The target was the cellobiose-specific IIB component of a PTS system from an unclassified Spiroplasma, possibly one domain of it: MAGMSTSIVVKKMLNYAFEEDLDVNIKVFTLAEAISESEGYDLCLVAPQVAYELNKLQDNMKCKVMLIDKQDYGFIDGKSILDKAIAFYEKE

The starting binder was an antibody Fv: VH: DVQLQESGPGLVKPSQSLSLTCTVTGYYSPYVIFWNWIRQFPGNELEWMGYILSDGDTAYNPSLKSRISITRDTSKNQFFLQLNPVTTEDTATYYCARVSSLDPDSVYWGQGTLVTVSA VL: DIKMTQSPSLMSASPGEKVTMTCSASSSVDLDYWYQQKPRSSPKPWIYLTSNLASGVPARFSGSGSGTSYSLTISSMEAEDAATYYCQQSFRLPATFGAGTKLEIK

Predicted complex (target, then binder):
């Protein structure tokens, strides 16, 4: 059940952010909602399962778009994903 | 490849506890796996009951409240369902299922076991 | 909970007919699976992530949709396609299934 993976990934990222006292807001959207909802966000993280949508999202999003590393997603490594997300957002 | 087999008593009395075992054989995955319990009622309605992750974390259907517990024994490649107490409304075919976080095509269901709750 | 509503609950088709069945969600989802189930068998994954055919599924099957509206189509009905089909989401827990569409051969 693919949707369950995304929810757990976000939970692990939020737990890590709380432990490290990081100020982040993370929310999950469907593919149908993603483009319209992105205006309120700084970064969009795309699950590797839907990597085929990456170009469409990059072309239509108002925020930066990052593909989640496949290995990180498969291990549900919230720390690695969030660390990489912050590093990606902070680069020019 | 991966095979799942449910086992346990086929008949349980109301107010008692239902205990089922899912025995898993096949290839190891380094990735996190969702080990699910799903049941199908006599009218063919399917209900997701809950999962346990490879790391031991669980999630349960709120409709089962505090009646459900899912546990695992990694040394025997088994995971377990406990539902307590049961009523006749818990009569169903119980399935265990393996779902991968990375490969949605790799979904495996057991063959199912019928559990009848009757006085 | 997100309610999945399948339509029709029962349908019949002759060999060679095009078959279309639908699955509606009470709020936006990404549809996880369509399952095929035959009597005395467990559900089998048939279509995943809206439109991808599971291994071994004939090319006459297709899936489409987004948001709250999804469909499964058989371009040309064959006798072996007679079964009950379920849609399923897990975008929001609890994961939920439709009540099924039973497809019979005429």
């Amino acid at each position: 059940m693919a949707g369950m993976s995304t929810s757990i990934v976000v939970k692990k990222m939020l737990n890590y952010a709380f432990e490290e006292d990081l100020d982040v807001n993370i929310k999950v959207f469907t593919l149908a909602e993603a483009i319209s909802e992105s205006e309120g966000y700084d970064l969009c993280l795309v699950a590797p399962q839907v990597a085929y949508e990456l170009n469409k999202l990059q072309d239509n999003m108002k925020c930066k778009v990052m593909l989640i590393d496949k290995q990180d997603y498969g291990f549900i490594d919230g720390k690695s994903i969030l660390d990489k997300a912050i590093a990606f957002y902070e680069k020019e | 490849d991966v095979q799942l087999q449910e086992s346990g008593p086929g008949l349980v009395k109301p107010s008692q506890s239902l205990s089922l075992t899912c025995t898993v054989t096949g290839y190891y995955s380094p990735y996190v796996i969702f080990w699910n319990w799903i049941r199908q009622f006599p009218g063919n309605e399917l209900e997701w009951m809950g999962y346990i992750l490879s790391d031991g974390d669980t999630a349960y259907n709120p409709s089962l409240k505090s009646r459900i517990s899912i546990t695992r024994d990694t040394s025997k490649n088994q995971f377990f369902l406990q539902l307590n107490p049961v009523t006749t409304e818990d009569t169903a075919t119980y399935y265990c299922a393996r779902v991968s976080s990375l490969d949605p095509d790799s979904v495996y269901w057991g063959q199912g076991t019928l559990v009848t709750v009757s006085a | 909970d997100i309610k999945m509503t399948q339509s029709p609950s029962l349908m019949s088709a002759s060999p060679g007919e095009k078959v279309t069945m639908t699955c509606s969600a009470s709020s936006s989802v990404d549809l996880d699976y369509w399952y095929q189930q035959k009597p005395r068998s467990s559900p089998k994954p048939w279509i995943y992530l809206t439109s991808n055919l599971a291994s071994g599924v004939p090319a006459r099957f297709s899936g489409s949709g987004s948001g709250t509206s999804y469909s499964l189509t058989i371009s040309s009905m064959e006798a072996e396609d007679a079964a009950t089909y379920y849609c399923q989401q897990s975008f929001r827990l609890p994961a939920t299934f439709g009540a099924g569409t039973k497809l019979e051969i005429k």

H: and L: mark the binder's heavy and light chains, each numbered sequentially; unprefixed residues belong to the target. The site centred on the target's N-terminus, with Met1 and Met4 held between the two chains. The heavy chain also covered Ile8, Lys12 and the Lys70–Ile76 stretch, while the light chain met Val28–Glu33. Nothing was measured: all structures and outcomes were computational predictions. Each candidate was built on the best design so far, called the template.

The first candidate had aspartate in place of H:Val32, valine for H:Tyr51, glutamine for H:Leu102 and leucine for L:Ser28. The originals touched, respectively, Gly74–Ile76, Met4 and Ile8, Lys70 and Gly74, and Thr30 and Glu33. Predictions suggested these substitutions might leave the binder as potent as the template, which was kept. H:Asp32 lost its contacts, while H:Gln102 hydrogen-bonded to the Lys70 backbone. Losses and gains may have cancelled.

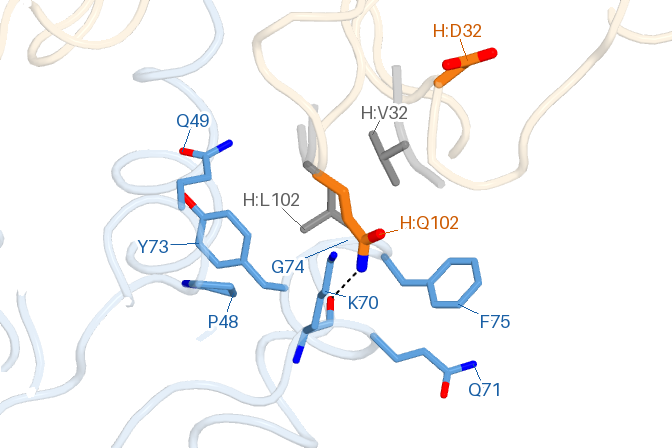
H:Leu102Gln and H:Val32Asp near Lys70, Gly74 and Phe75, with old side chains gray, new ones orange and target residues blue. The close-ups each come from a single predicted structure, whose polar contacts are dashed; the text goes by what most predictions agree on, which may be fewer bonds.

Next came methionine in place of both H:Phe34 and L:Phe91, histidine for L:Val29 and threonine for L:Ser90. The rings lay against Met4, Ser5 and Ile8, and against Val28–Thr30, respectively; the valine grazed Thr30, and the serine bonded to the Gly3–Met4 backbone. I'd call this a predicted loser for binding. H:Met34 missed Ser5, and L:Ser28 let go of Thr30 and Glu33. Flexible methionines perhaps supported the interface less well than rings.

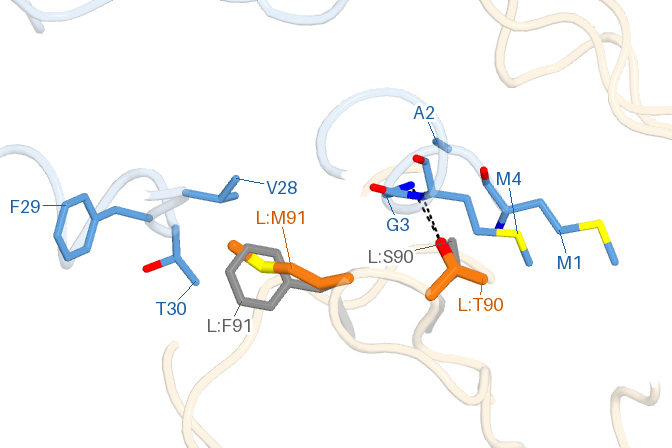
L:Ser90Thr and L:Phe91Met near Met1–Met4 and Val28–Thr30.

The third candidate put tyrosine in place of H:Asn36 and tryptophan in place of H:Val99, both Met1 contacts, with isoleucine for the noncontacting L:Ala95. Predicted binding went down. All three larger residues touched the N-terminal segment, but H:Ile38 lost Met1 and L:Ser90 lost its bond to Gly3, suggesting an overfilled pocket.

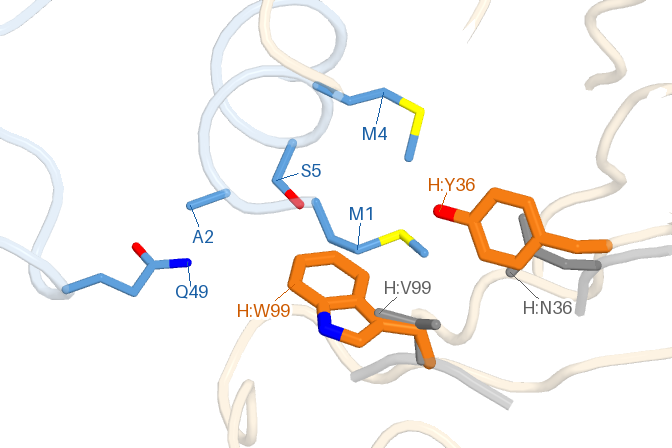
H:Val99Trp and H:Asn36Tyr near Met1, Ala2, Met4 and Ser5.

Valine in place of H:Leu102, beside Lys70 and Gly74, came with asparagine for L:Asp30, which bonded to the Leu31 backbone, threonine for L:Ser90 at Gly3–Met4, and tyrosine for L:Phe91 at Val28–Thr30. Where these were made, modelled affinity was preserved, and the template stayed. L:Asn30 and L:Thr90 kept the hydrogen bonds, and L:Tyr91 added one to the Val28 backbone. Similar shapes apparently did similar jobs.

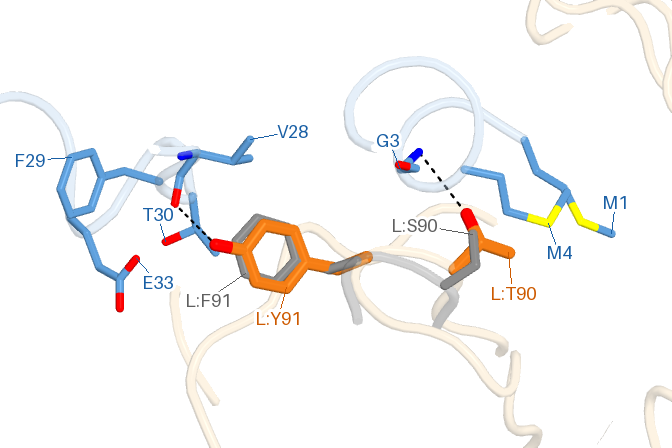
L:Phe91Tyr and L:Ser90Thr near Gly3, Met4 and Val28–Thr30.

The fifth candidate had phenylalanine in place of H:Val32 at Gly74–Ile76, tryptophan for H:Val99 at Met1, and tyrosine for L:Asp32 and histidine for L:Ser90, both hydrogen-bond partners of the Gly3 backbone. These were predicted to render the binder less potent. H:Phe32 kept its contacts, but the other three positions lost Met1, and both bonds to Gly3 vanished. Rings probably fitted this cramped, polar spot poorly.

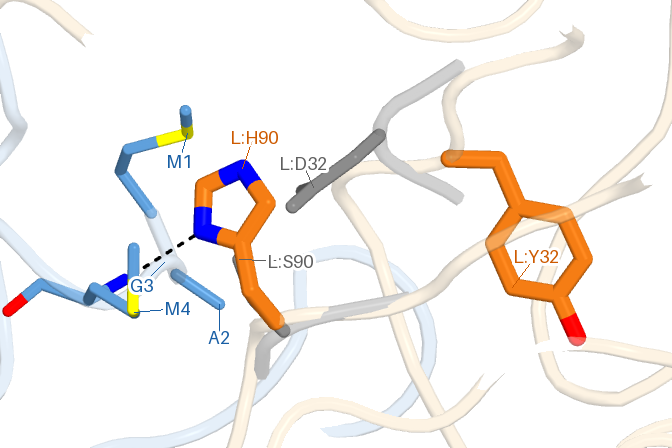
L:Ser90His and L:Asp32Tyr beside Met1–Met4.

Methionine then went in place of H:Tyr31, which rested on Gln71, Gly74 and Phe75. With it came tryptophan for H:Tyr51 at Met4 and Ile8, asparagine for H:Asp55, salt-bridged to Lys12, and glutamate for H:Leu102 at Lys70 and Gly74. I'd call this a heavy loser for predicted binding. No reliable bound arrangement emerged, so contacts could not explain why.

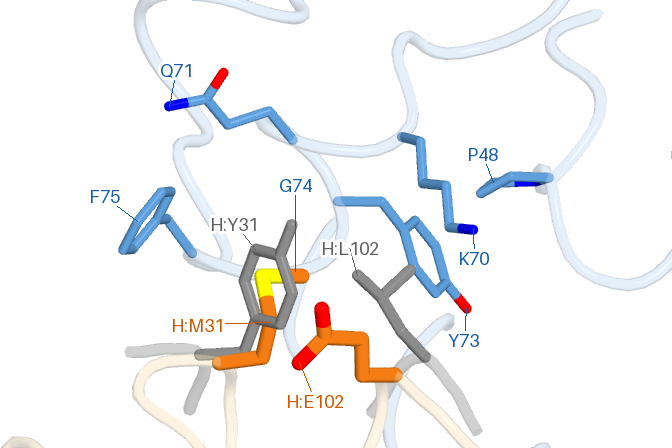
H:Leu102Glu and H:Tyr31Met, overlaid on the template's pose, near Lys70, Gln71, Gly74 and Phe75.

The seventh candidate placed alanine at H:Phe34, over Met4, Ser5 and Ile8, and arginine at L:Ser28, which hydrogen-bonded to Thr30. Computed binding fell. H:Ala34 made no lasting contact, and L:Arg28 touched Glu33 without forming a salt bridge or keeping the Thr30 bond. The missing ring likely left a hydrophobic gap.

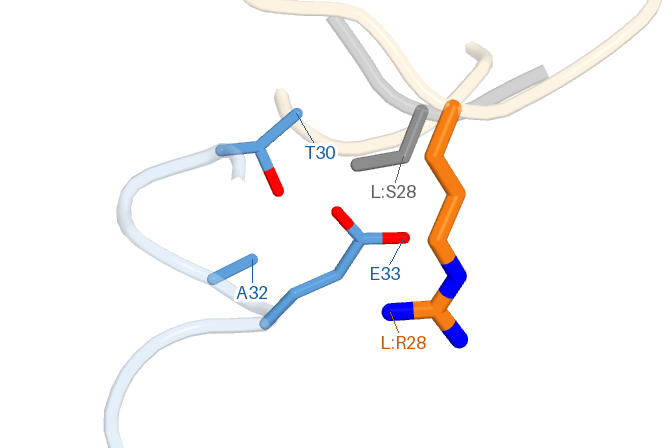
L:Ser28Arg near Thr30, Ala32 and Glu33.

Tyrosine in place of H:Val32 at Gly74–Ile76 was combined with asparagine for H:Asp55, the Lys12 partner. Phenylalanine replaced L:Tyr33, which brushed Met1, and valine replaced L:Leu49, which brushed Ala2, Gln49 and Tyr52. With these, predicted affinity dropped steeply, and the complex could not be modelled with confidence. Neutralizing H:Asp55 was a recurring suspect, though never tested alone.

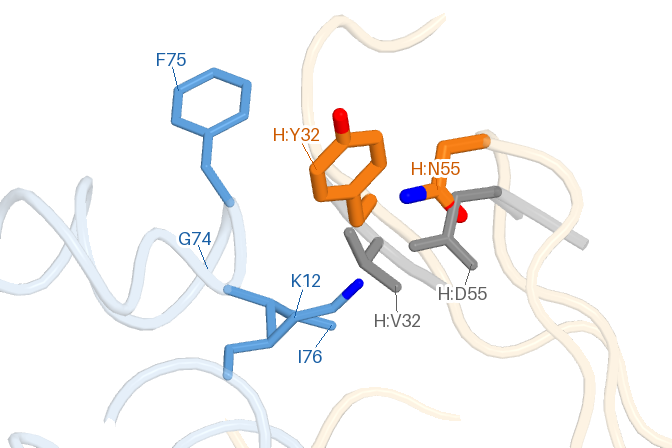
H:Val32Tyr and H:Asp55Asn with Lys12 and Gly74–Ile76.

The ninth candidate had methionine in place of H:Tyr31 at Gln71, Gly74 and Phe75, arginine for H:Asp55 at Lys12, glutamate for L:Asp30 at Thr30–Leu31, and tyrosine for L:Leu93 at Met4. The modelling suggested a far less potent binder, again without a dependable pose. Arginine might have repelled Lys12, but the other substitutions could also have been responsible.

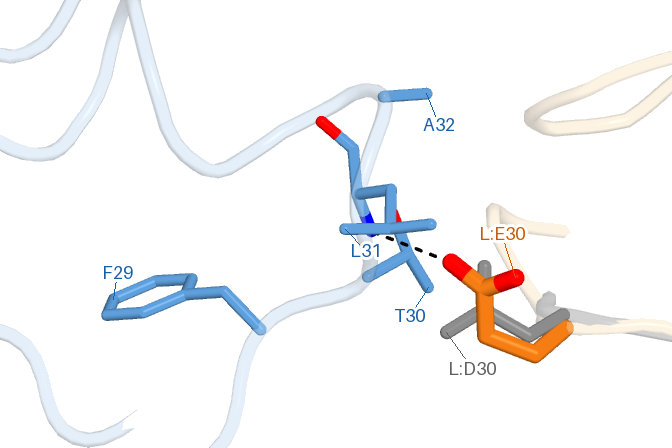
L:Asp30Glu near Phe29–Ala32.

Next, glutamate in place of H:Asp55, the Lys12 partner, accompanied alanine for H:Ser101, which hydrogen-bonded to the Gly74 backbone. I'd call this pair a predicted winner, and it became the template. H:Glu55 only skimmed Lys12, but H:Ala101 met Ile76 and its backbone bonded to Ser5 and Gln49; the H:Leu102 backbone also reached Gln49. Shedding the hydroxyl may have let this loop settle closer, although neither substitution was isolated.

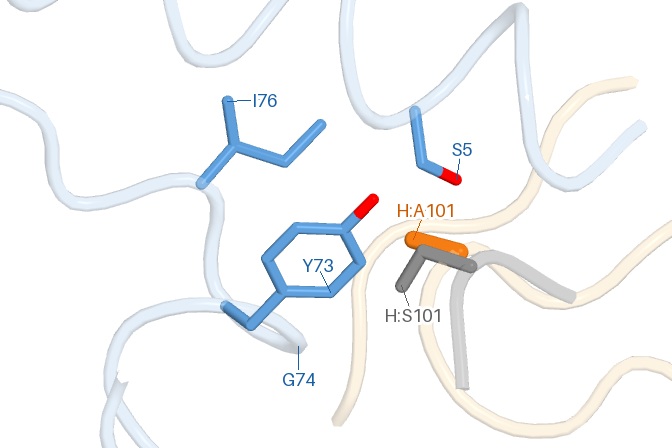
H:Ser101Ala near Ser5, Gly74 and Ile76.

The eleventh candidate put serine in place of L:Asp30, at Thr30 and the Leu31 backbone, and valine in place of L:Phe91, at Val28–Thr30. Expected binding went sharply down. L:Ser30 scarcely reached its former partners, and L:Val91 lost its packing, though its backbone bonded to Ser7. Both side chains were probably too short to hold this loop.

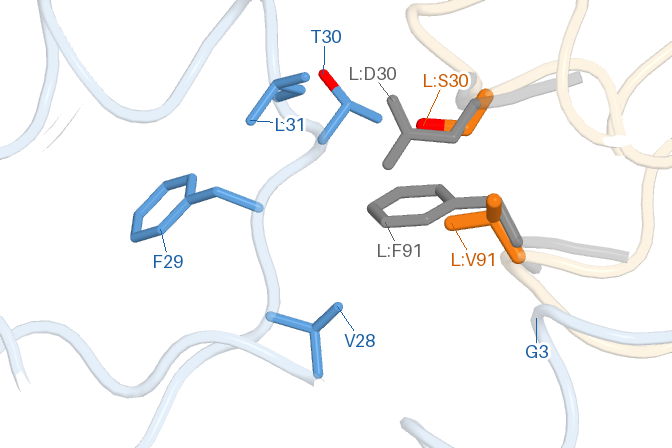
L:Phe91Val and L:Asp30Ser near Val28–Leu31.

Isoleucine in place of H:Val32 at Gly74–Ile76 came with aspartate for H:Ser100, which grazed Ser5, and with histidine for H:Ile33 and leucine for H:Val107, neither in steady contact. Here predicted affinity climbed, and all four were carried forward. H:Ile32 kept the valine's contacts, H:Leu107 reached Met1, and H:His33 and H:Asp100 stayed clear of the target. Nearby, H:Phe34 gained Ile76 and H:Pro104 gained Ala2. Modestly fuller hydrophobic packing was a plausible reason.

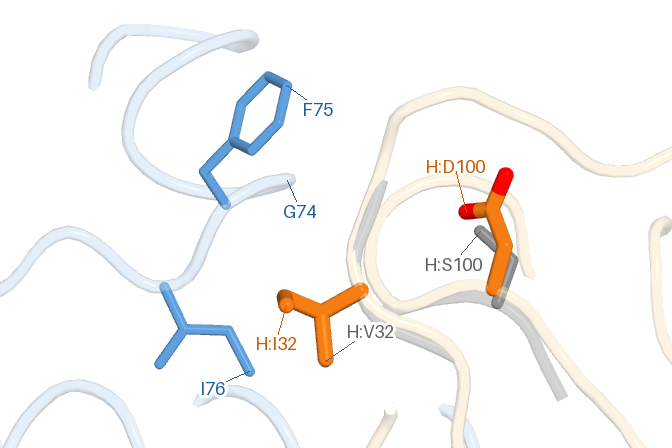
H:Val32Ile and H:Ser100Asp with Gly74–Ile76.

The thirteenth candidate had tyrosine in place of H:Trp35, aspartate for H:Ser106 and methionine for L:Ala54, none of which steadily touched the target. These were expected to leave the binder about equally potent, and the template stood. The new residues made no contacts either, which probably explained the indifference.

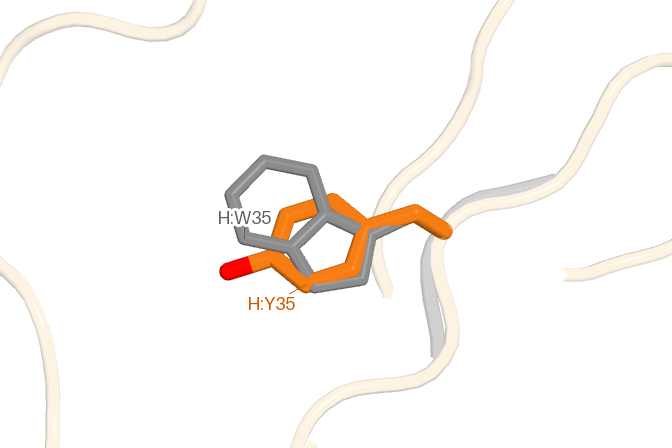
H:Trp35Tyr, with no target residue close enough to draw.

Isoleucine then went in place of H:Leu107, against Met1, with arginine for L:Ser90, which bonded to the Met1 and Gly3 backbone. I'd call this a severe loser in the predictions. No trustworthy complex formed; a long, charged arginine plausibly could not fit where serine had.

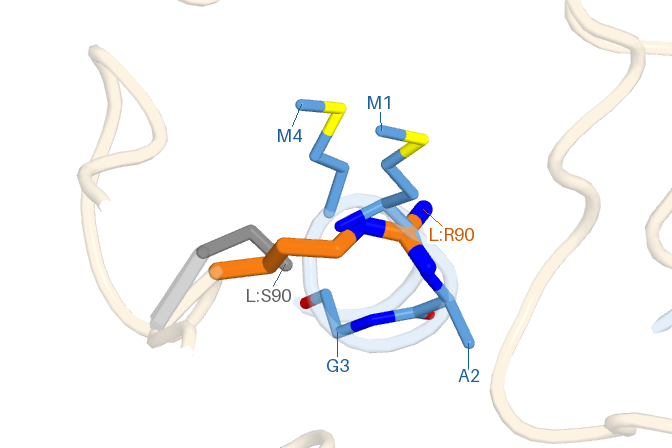
L:Ser90Arg, overlaid on the template's pose, beside Met1–Met4.

The fifteenth candidate put isoleucine in place of H:Leu53, against Ile8, with tyrosine for H:Trp35 and glutamate for H:Ala59, both noncontacting. Modelled binding went up, making this the template. H:Ile53 still met Ile8, H:Tyr35 stayed away, and H:Glu59 formed a salt bridge with Lys11. That bridge seemed the likeliest contributor, outweighing the loss of an unsteady one between H:Glu55 and Lys12, and of the contact between H:Tyr51 and Ile8.

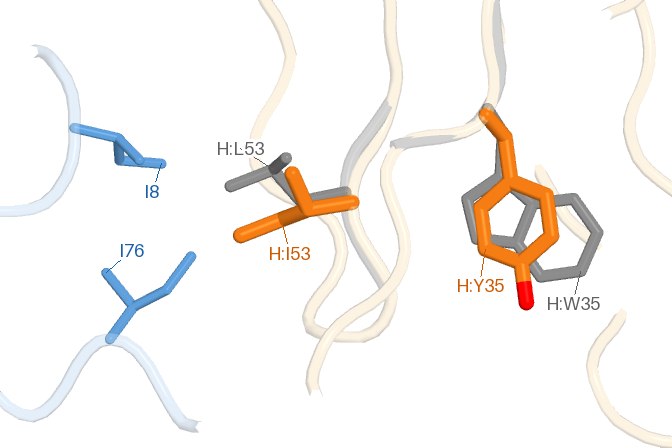
H:Leu53Ile and H:Trp35Tyr with Ile8 and Ile76.

Tyrosine in place of H:Phe34, which touched Met4, Ser5, Ile8 and Ile76, was paired with arginine for L:Leu93, another Met4 contact. Where these were made, computed affinity slid a long way. H:Tyr34 lost Met4, and H:Ala101 lost Ser5 and Ile76. L:Arg93 still touched Met4, but a charge and a hydroxyl probably suited this greasy patch poorly.

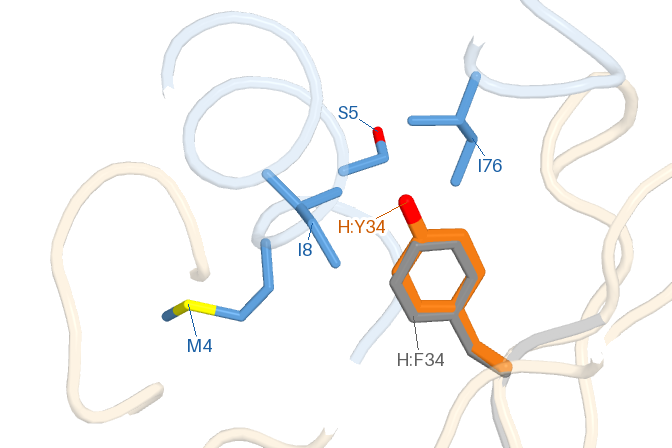
H:Phe34Tyr near Met4, Ser5, Ile8 and Ile76.

The best design was therefore the fifteenth candidate, predicted to bind far better than the start, with a confidently modelled interface. It carried H:Ile32, H:His33, H:Tyr35, H:Ile53, H:Glu55, H:Glu59, H:Asp100, H:Ala101 and H:Leu107, with the light chain unchanged.

Its sequence was: VH: DVQLQESGPGLVKPSQSLSLTCTVTGYYSPYIHFYNWIRQFPGNELEWMGYIISEGDTEYNPSLKSRISITRDTSKNQFFLQLNPVTTEDTATYYCARVDALDPDSLYWGQGTLVTVSA VL: DIKMTQSPSLMSASPGEKVTMTCSASSSVDLDYWYQQKPRSSPKPWIYLTSNLASGVPARFSGSGSGTSYSLTISSMEAEDAATYYCQQSFRLPATFGAGTKLEIK

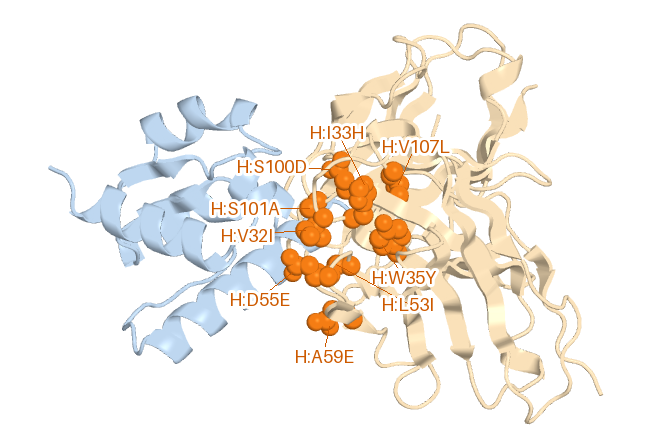
The final complex, with the target pale blue, the binder pale orange and side chains differing from the start as orange spheres.

Overall, the predictions favored a snug hydrophobic lining around Met1, Met4 and Ile8, including H:Phe34, H:Val99 and L:Leu93, with the small polar L:Asp32 and L:Ser90 bonding to the N-terminal backbone. At Val28–Leu31, they favored an aromatic residue at L:91 and aspartate or asparagine at L:30. H:Tyr31, H:Ile32 and a small H:Ala101 covered Gly74–Ile76, while acids at H:55, H:57 and H:59 complemented Lys11 and Lys12.

Since substitutions always came in groups, the cautions were inferences. The predictions disfavored added bulk or positive charge around Met1–Met4, replacing H:Tyr31 or H:Phe34, shrinking the residues that held Val28–Leu31, and removing the negative charge at H:55.